# Fitting a minibinder to an NFACT RNA-binding domain

The surface covered by this binder is a patch of strands and adjoining loops, with aromatic, aliphatic and charged side chains. It belongs to an NFACT RNA-binding domain-containing protein from Candidatus Pacearchaeota. The binder, a 66-residue miniprotein, meets it mainly with two strands and its first helix.

Target sequence: MADLKKFRCFSTSNGKLVAGGKSAEQNEELLKKHLDRENIVLHTAMPGSPFCIIKAKKREILKQDIKEAAVFCAKYSQAWKKSKNKKDIEVHYFLGSDIFKTKDMKLGTFGVKKFRKITAKKEDIESF

Starting binder sequence: NADHMLVYPPLGEDGNIVPIAVPPFTDEQMREFVRLLRAMTPEQLEELQERGERVTIEDARRVLAQ

The two are predicted to dock like this:
């Protein structure tokens, strides 16, 4: 297992490791060097979000893992930290395999063919 | 399952990125859209992002031509 200690990390209640970038450089490194096709990637729908990865195979990832990872992603987003009136935060998530890449595309700009939405509830973010 | 796709523009130094919601693109359309974004200035990218959801290739071409 790659050493992820530099990233912001937590383990879900089901034992899945989640890693989040703490800066633009870490977000890029996480996506370039630590993303497998069957991992789930999360990013809020708002600016200033970490990219977060659930480091597990898709078939092992439970919905509760995604819910907890979404709360983690939202907790460390600028949309949450700088908000005067805390509110629920919409989070996008997708599989590494749903990232659209070509030989000419570098990670700095990429498309996602398929994604889903999950709401990180204010109460869950506050208690995280 | 969303009724649109996402495109993440280039990651900036501050990491302040907004995904762009687009209609379901074919692979060819996605390649073209990404090419257009890479040619844009930061001001053009910001204008495009302010258009909201379902940003089309024609929207991107119009912004780039300005």
């Amino acid at each position: 297992m790659a050493d992820l200690k530099k990233f912001r990390c937590f383990s879900t209640s089901n034992g899945k490791l989640v890693a989040g970038g703490k800066s633009a450089e870490q977000n890029e490194e996480l996506l370039k060097k630590h993303l497998d096709r069957e991992n789930i990637v999360l990013h809020t729908a708002m600016p200033g979000s970490p990219f977060c990865i659930i480091k597990a195979k898709k078939r092992e990832i439970l919905k509760q893992d995604i819910k907890e990872a979404a709360v983690f992603c939202a907790k460390y987003s600028q949309a949450w930290k700088k908000s005067k009136n805390k509110k629920d935060i919409e989070v996008h998530y997708f599989l590494g395999s749903d990232i659209f890449k070509t030989k000419d595309m570098k990670l700095g700009t990429f498309g996602v063919k398929k994604f889903r939405k999950i709401t990180a509830k204010k109460e869950d973010i506050e208690s995280f | 399952n969303a009724d649109h796709m996402l495109v993440y523009p280039p990651l900036g130094e501050d990491g302040n990125i907004v995904p762009i919601a687009v209609p379901p693109f074919t692979d060819e359309q996605m390649r073209e859209f990404v090419r257009l974004l890479r040619a844009m200035t930061p001001e053009q990218l910001e204008e495009l992002q302010e258009r909201g959801e379902r940003v089309t290739i024609e929207d991107a071409r119009r912004v780039l031509a300005q």

All structures and binding effects described here are computed predictions, not measurements. Each trial makes one or more replacements in the best design so far and is compared with that design.

## Trial 1: A21V

Which direction does predicted binding move with A21V, in the binder's second strand?

Upward, and V21 is kept. Alanine has no lasting contact with the target, whereas valine reaches the target's F115. Valine suits a strand, and its extra methyl groups probably fill a gap beside the aromatic ring. Elsewhere, binder L6 gains contact with target F94, and binder P19 with target M46.

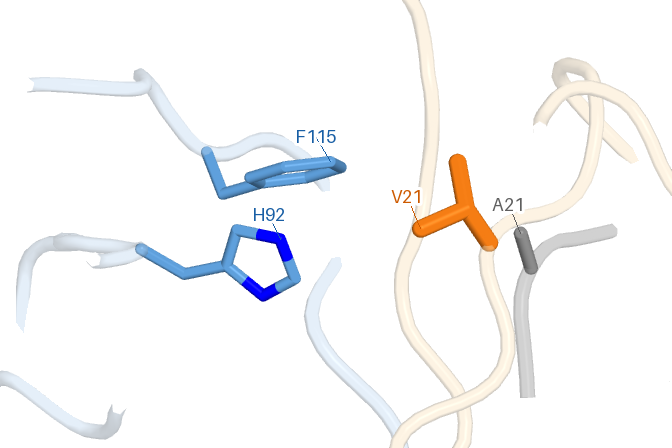
A21V near target H92 and F115, with the old side chain in gray, the new one in orange and target residues in blue. Throughout, dashed lines are the polar contacts of just the one model drawn; only those that persist from model to model count as bonds in the text.

## Trial 2: I17T

Would I17T, also in the second strand, disrupt binding to the target?

No, it is predicted to enhance binding and is carried forward. Isoleucine only grazes the target's H43, F51 and the loop from M46 to G48. Threonine settles against H43 and F51. It keeps the branched shape that strands favor, and being smaller and more polar may help it sit closer.

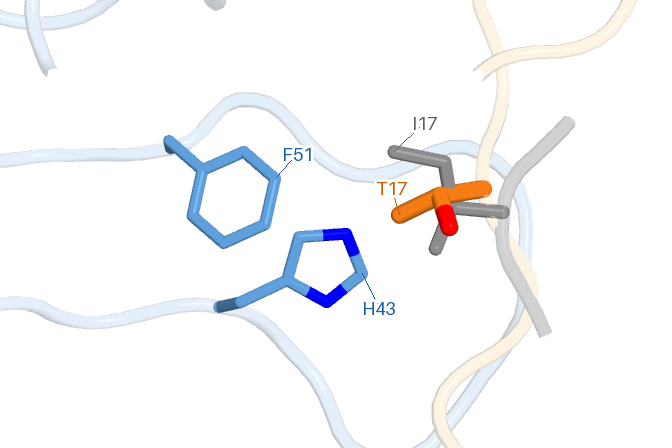
I17T with target H43 and F51.

## Trial 3: L11Y

Would ordering L11Y, in the first strand, give me a better binder than I have now?

Yes, a better one by prediction, so Y11 stays. Leucine rests against A24 in a target helix. Tyrosine retains that contact, extends to the target's E28 and forms a hydrogen bond with its N27. A long ring with a polar tip plausibly suits this partly polar edge of the site.

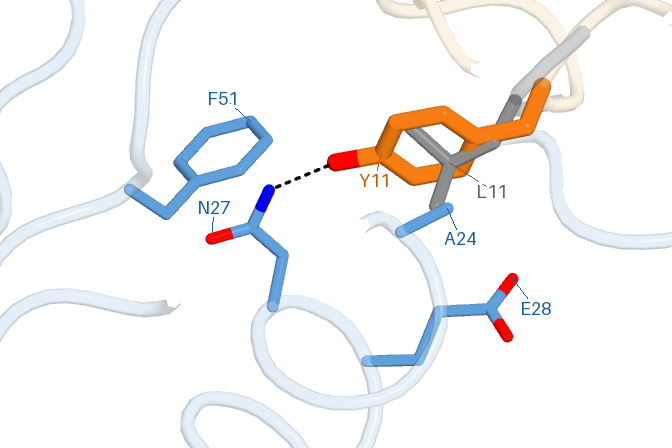
L11Y with target A24, N27, E28 and F51.

## Trial 4: Q49Y

Which way does computed binding go with Q49Y, in the second helix?

Downward, so Q49 remains. Both side chains hydrogen-bond to the backbone of target A45, and tyrosine also lies against the target's M46 and P47. However, binder Y11 loses its hold on target N27 and E28. The added ring may gain local contact at the expense of fit elsewhere.

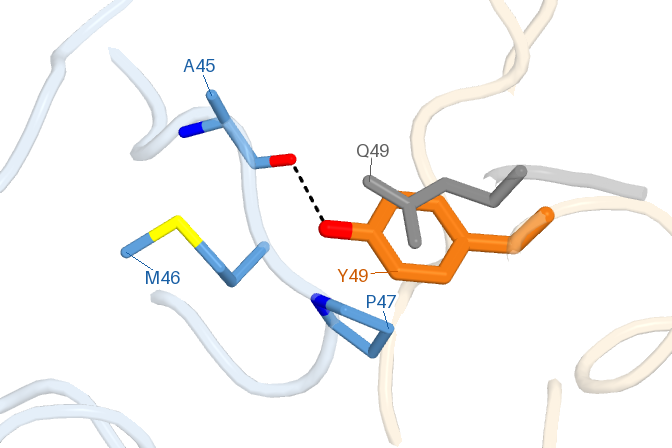
Q49Y with target A45, M46 and P47.

## Trial 5: M5D and G15H

Would M5D in the first strand, together with G15H in the second, disrupt binding?

Yes, predicted binding falls sharply, and neither is kept. Methionine touches the target's F100 and K113; aspartate forms a salt bridge with K113 but gives up F100. Histidine presses against target A24, which glycine only brushes, while binder Y11 loses A24 and N27. Lost hydrophobic contact or crowding of Y11 could be responsible, and the pair cannot be separated.

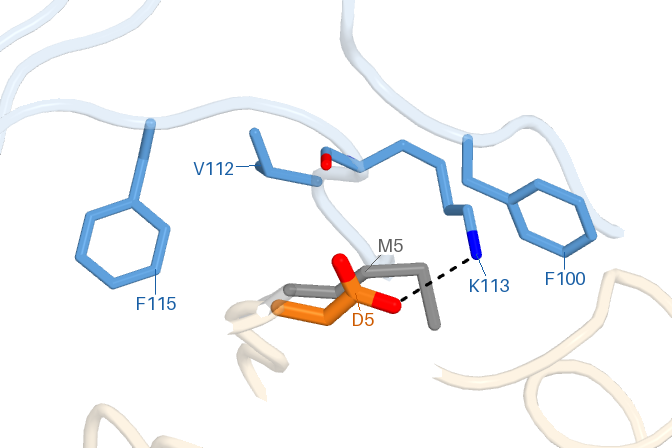
M5D with target F100, V112, K113 and F115.

## Trial 6: P19A

Should I expect a better binder if I order P19A, in the second strand?

No, expect a much worse one; P19 stays. Proline nestles against the target's H43, A45 and M46, while alanine is left with a faint touch on H43. The binder shifts position, and its L6 leaves target H92 and F94. The proline ring probably both fills this spot and holds the backbone in a useful shape.

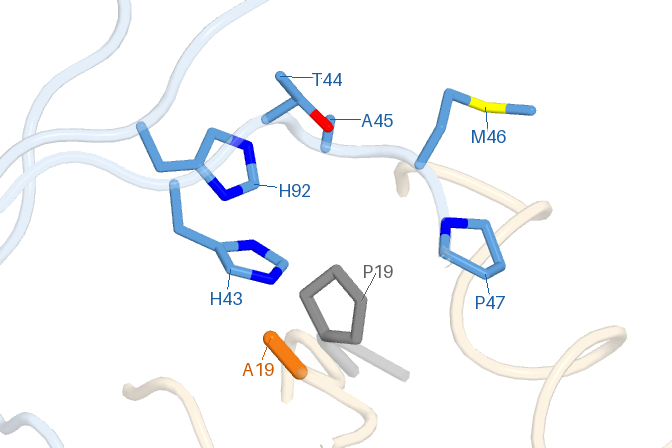
P19A with target H43, residues T44 to P47, and H92.

## Trial 7: V21L

Where does V21L take predicted binding?

Far downward, so valine is retained. Both side chains contact the target's F115, though with leucine, binder Y11 loses its hydrogen bond to target N27 and binder M30 parts from target M105. These changes do not clearly explain so large a drop. Since valine outperforms both alanine and leucine, the position seems to need a particular size and shape.

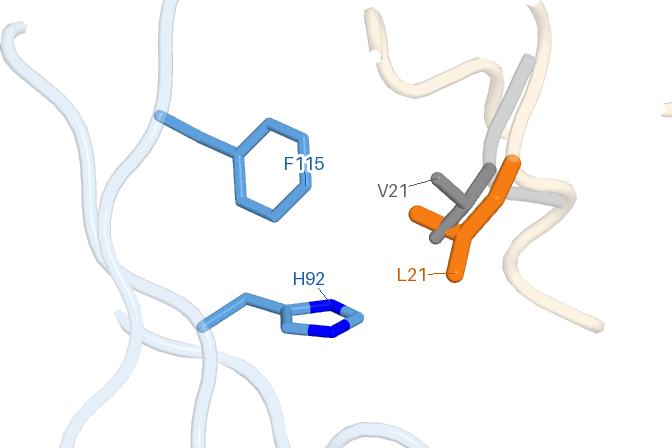
V21L with target H92 and F115.

## Trial 8: M5K and L6D

Would M5K and L6D, neighbors in the first strand, disrupt binding?

Yes, severely in the prediction, and both are dropped. Beforehand, M5 touches the target's F100 and K113, and L6 sits among its H92, F94, V112 and F115, with a backbone hydrogen bond to V112. The variant cannot be placed reliably, so its contacts are unknown. Putting charges on this largely hydrophobic patch is a plausible cause, though neither replacement is tested alone.

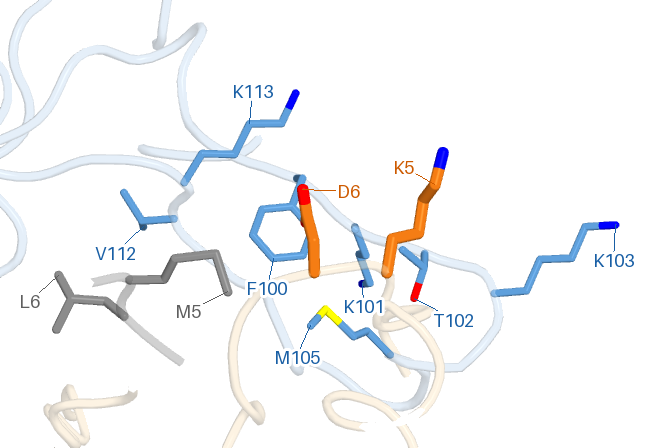
L6D and M5K laid onto the earlier design's pose, near target residues including F100, M105, V112 and K113.

## Trial 9: M5I and L6Y

Would ordering M5I with L6Y get me a better binder?

No, the predicted binder is far worse, and M5 and L6 remain. Again there is no trustworthy placement to compare with their contacts around the target's F100 and V112. Both new side chains are uncharged, so avoiding charge is not enough. Isoleucine may lack methionine's flexible reach, or tyrosine may be too bulky for leucine's niche.

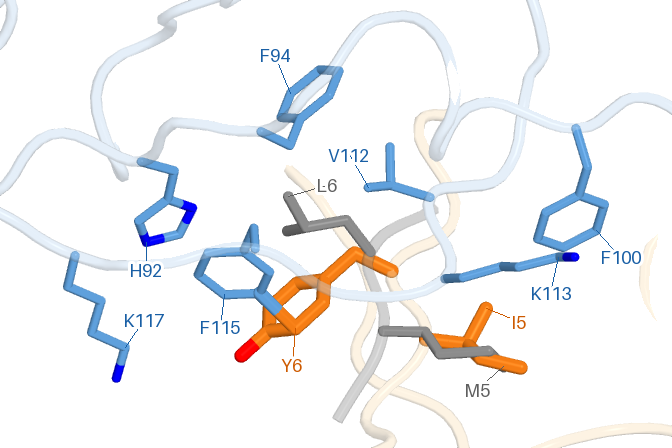
L6Y and M5I with target residues including H92, F94, F100, V112 and F115.

## Trial 10: L6F and R38H

Which direction does modelled binding move with L6F in the first strand and R38H in the first helix?

Downward, and neither is adopted. The binder changes position: phenylalanine lies against target M105, abandoning leucine's niche and its backbone bond to target V112. Arginine's hydrogen bond to the target's D104 backbone gives way to one from histidine to the K106 backbone. Binder Y8 also loses target H43 and F51. An oversized ring at position 6 could explain the shift, but R38H may contribute.

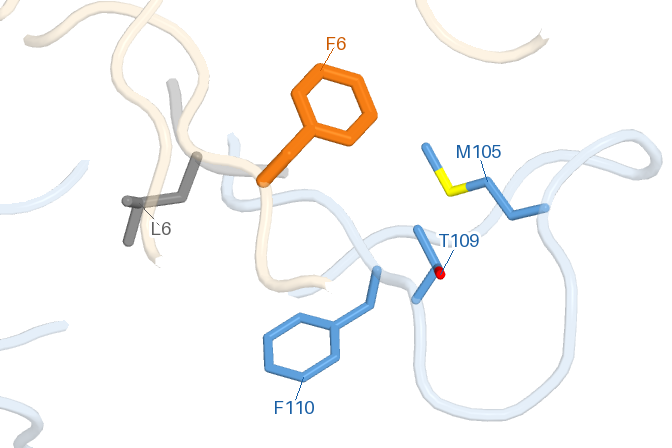
L6F with the old binder laid onto the new pose, beside target M105, T109 and F110.

## Trial 11: Y11L and V18I

Would Y11L in the first strand, with V18I in the second, disrupt binding?

Yes, predicted binding weakens, so Y11 and V18 stay. Leucine makes no lasting contact where tyrosine reaches the target's A24, N27 and E28. Isoleucine touches target P47 just as valine does. Because this reverses the gain of trial 3, losing tyrosine is the likelier cause.

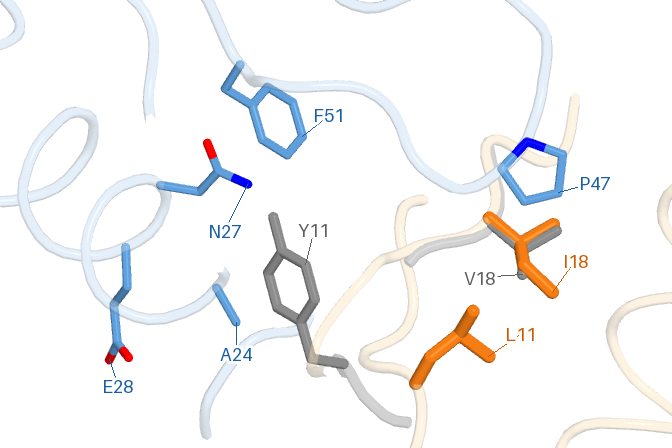
Y11L and V18I with target A24, N27, E28, P47 and F51.

## Trial 12: P9K and A39E

Would ordering P9K in the first strand, with A39E in the first helix, give me a better binder?

Yes, according to the prediction, and both are carried forward. Position 9 only skims the target near T109 with either side chain, and position 39 has no lasting contact before or after. Elsewhere, binder R35 gains a salt bridge to target D104, and binder Y11 trades the target's A24, N27 and E28 for P47, which binder P19 now also touches. The benefit may come indirectly through the binder's shape, and neither replacement can be credited alone.

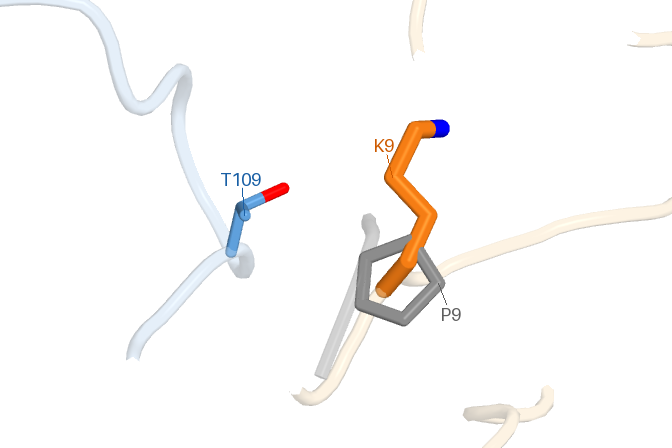
P9K with target T109.

## Trial 13: P19W

Which way does predicted binding move with P19W?

Steeply downward, so P19 is kept. Tryptophan hydrogen-bonds to the target's H43 and reaches its F51 and F94, but gives up proline's contacts with A45, M46 and P47. The binder shifts, and its M5 loses target F100 and K113. With both a smaller and a larger side chain unsettling the complex, proline's compact, rigid ring appears to matter.

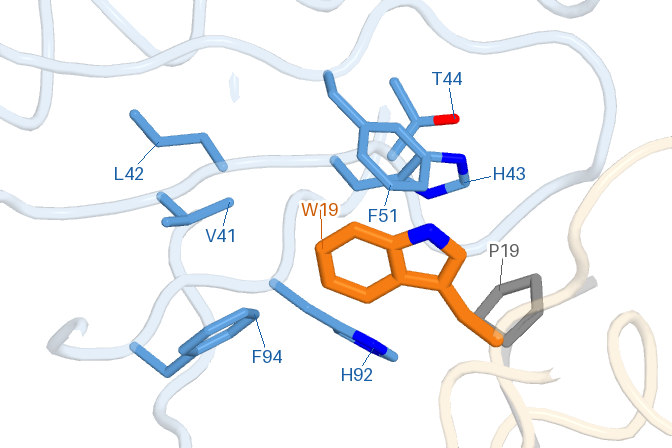
P19W with target residues including H43, F51, H92 and F94.

## Trial 14: V18I

Would V18I on its own disrupt binding?

No, computed binding looks undisturbed, and with no clear gain V18 stays. Either side chain rests against the target's P47, so the extra carbon seems to add little. This supports the inference that Y11L drives the decline in trial 11, although the surrounding design now differs a little.

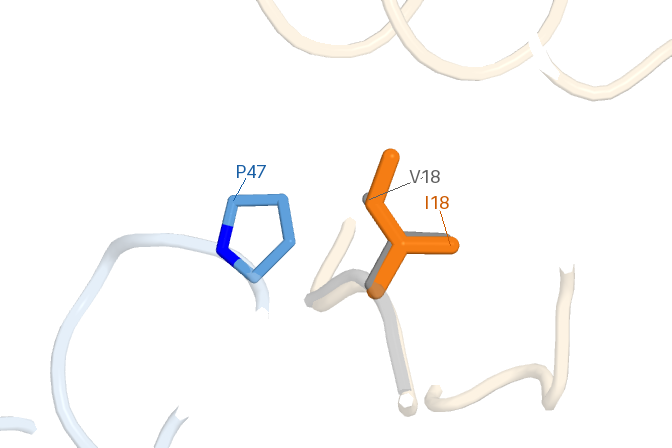
V18I with target P47.

## Trial 15: N16K and R38N

Would I get a better binder by ordering N16K in the second strand with R38N in the first helix?

Yes, a better predicted binder, and both are kept. Lysine retains asparagine's contact with target G48 and adds a hydrogen bond to target Q78, despite approaching the positive K82 there. N38 preserves arginine's bond to the target's D104 backbone and its contact with K106, without putting a positive charge beside that lysine. Binder T17 also gains a backbone hydrogen bond to target G48. Either replacement, or both, may supply the gain.

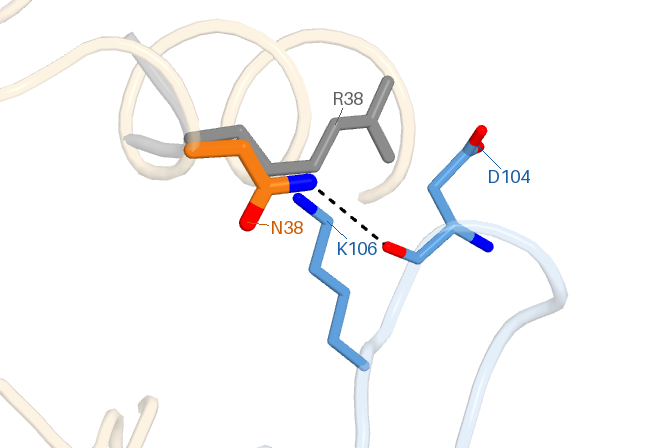
R38N with target D104 and K106.

## Trial 16: K9P and T17I

Which direction does predicted binding take when K9P and T17I restore the starting residues at these positions?

Sharply downward, so K9 and T17 remain. Position 9 still only grazes target T109. Isoleucine keeps contact with target F51 but lacks threonine's backbone hydrogen bond to G48, and binder K16 loses its bond to target Q78. Trial 2 suggests that T17I accounts for some of the loss, though proline may also distort the first strand.

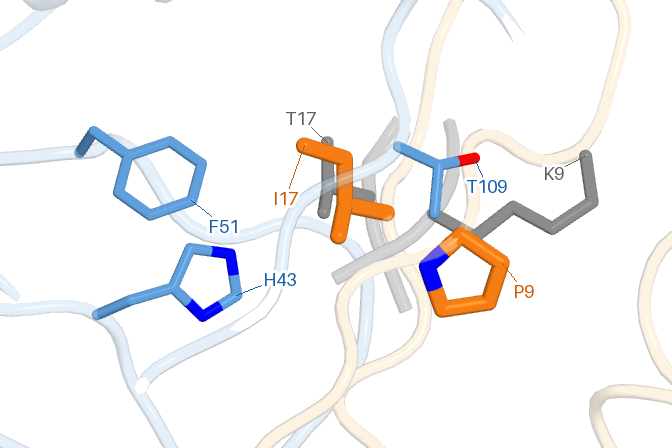
T17I and K9P with target H43, F51 and T109.

## Trial 17: L6N and Y8N

Would L6N and Y8N, both in the first strand, disrupt binding?

Yes, the predicted loss is large, and neither is kept. The backbone hydrogen bonds to the target's V112 and F110 survive. However, N6 loses leucine's contact with target H92, and N8 loses tyrosine's contacts with target H43, F94 and V112. Strand pairing alone appears insufficient when small polar side chains leave this hydrophobic surface poorly covered.

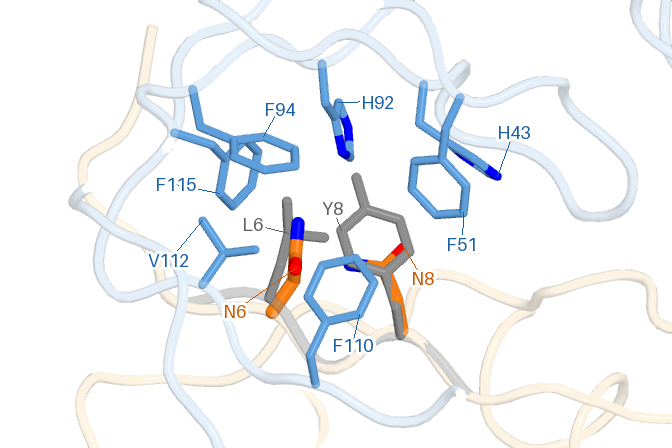
Y8N and L6N with target H43, F51, H92, F94, F110, V112 and F115.

## What this target wants from a binder

The best design overall comes from trial 15 and carries P9K, L11Y, N16K, I17T, A21V, R38N and A39E. It is predicted to bind far better than the starting design, with a confidently modelled interface.

Final binder sequence: NADHMLVYKPYGEDGKTVPIVVPPFTDEQMREFVRLLNEMTPEQLEELQERGERVTIEDARRVLAQ

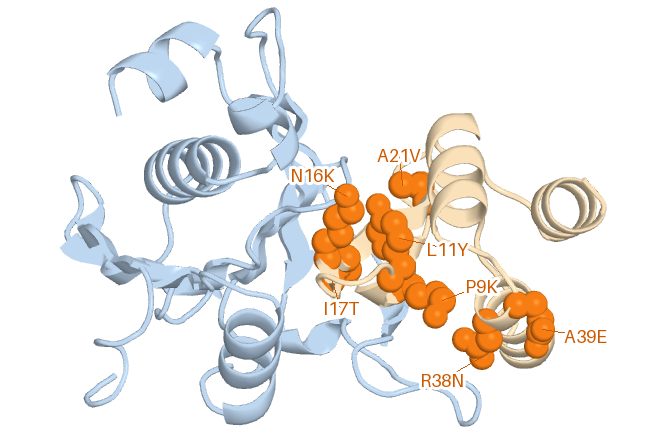
The final complex, with the target in pale blue, the binder in pale orange and side chains that differ from the start as orange spheres.

The predictions favor a first strand that pairs with the target's backbone at F110 and V112 and covers the hydrophobic surface alongside. On the binder, that means flexible M5 against target F100, medium-sized aliphatic L6 by target V112 and F115, and aromatic Y8 across target H43, F51 and F94. This evidence comes from paired replacements, so individual contributions are uncertain. Tyrosine is preferred to leucine at position 11.

In the second strand, the predictions favor compact side chains: T17 by target G48 and F51, valine or isoleucine at 18 against target P47, P19 by target H43 and its neighboring loop, and V21 against target F115. Around the rim, binder R31 and R35 form salt bridges with target D104, while binder N38 and K16 hydrogen-bond to the target's D104 backbone and Q78. K16 with N38, and K9 with E39, are supported only as pairs.

The designs predicted to bind less well suggest avoiding charged or small polar side chains at binder positions 5, 6 and 8, aromatic rings at 6, alanine or tryptophan at 19, leucine at 21 and tyrosine at 49. On this surface, a new contact seems to help only when the rest of the binder stays well seated.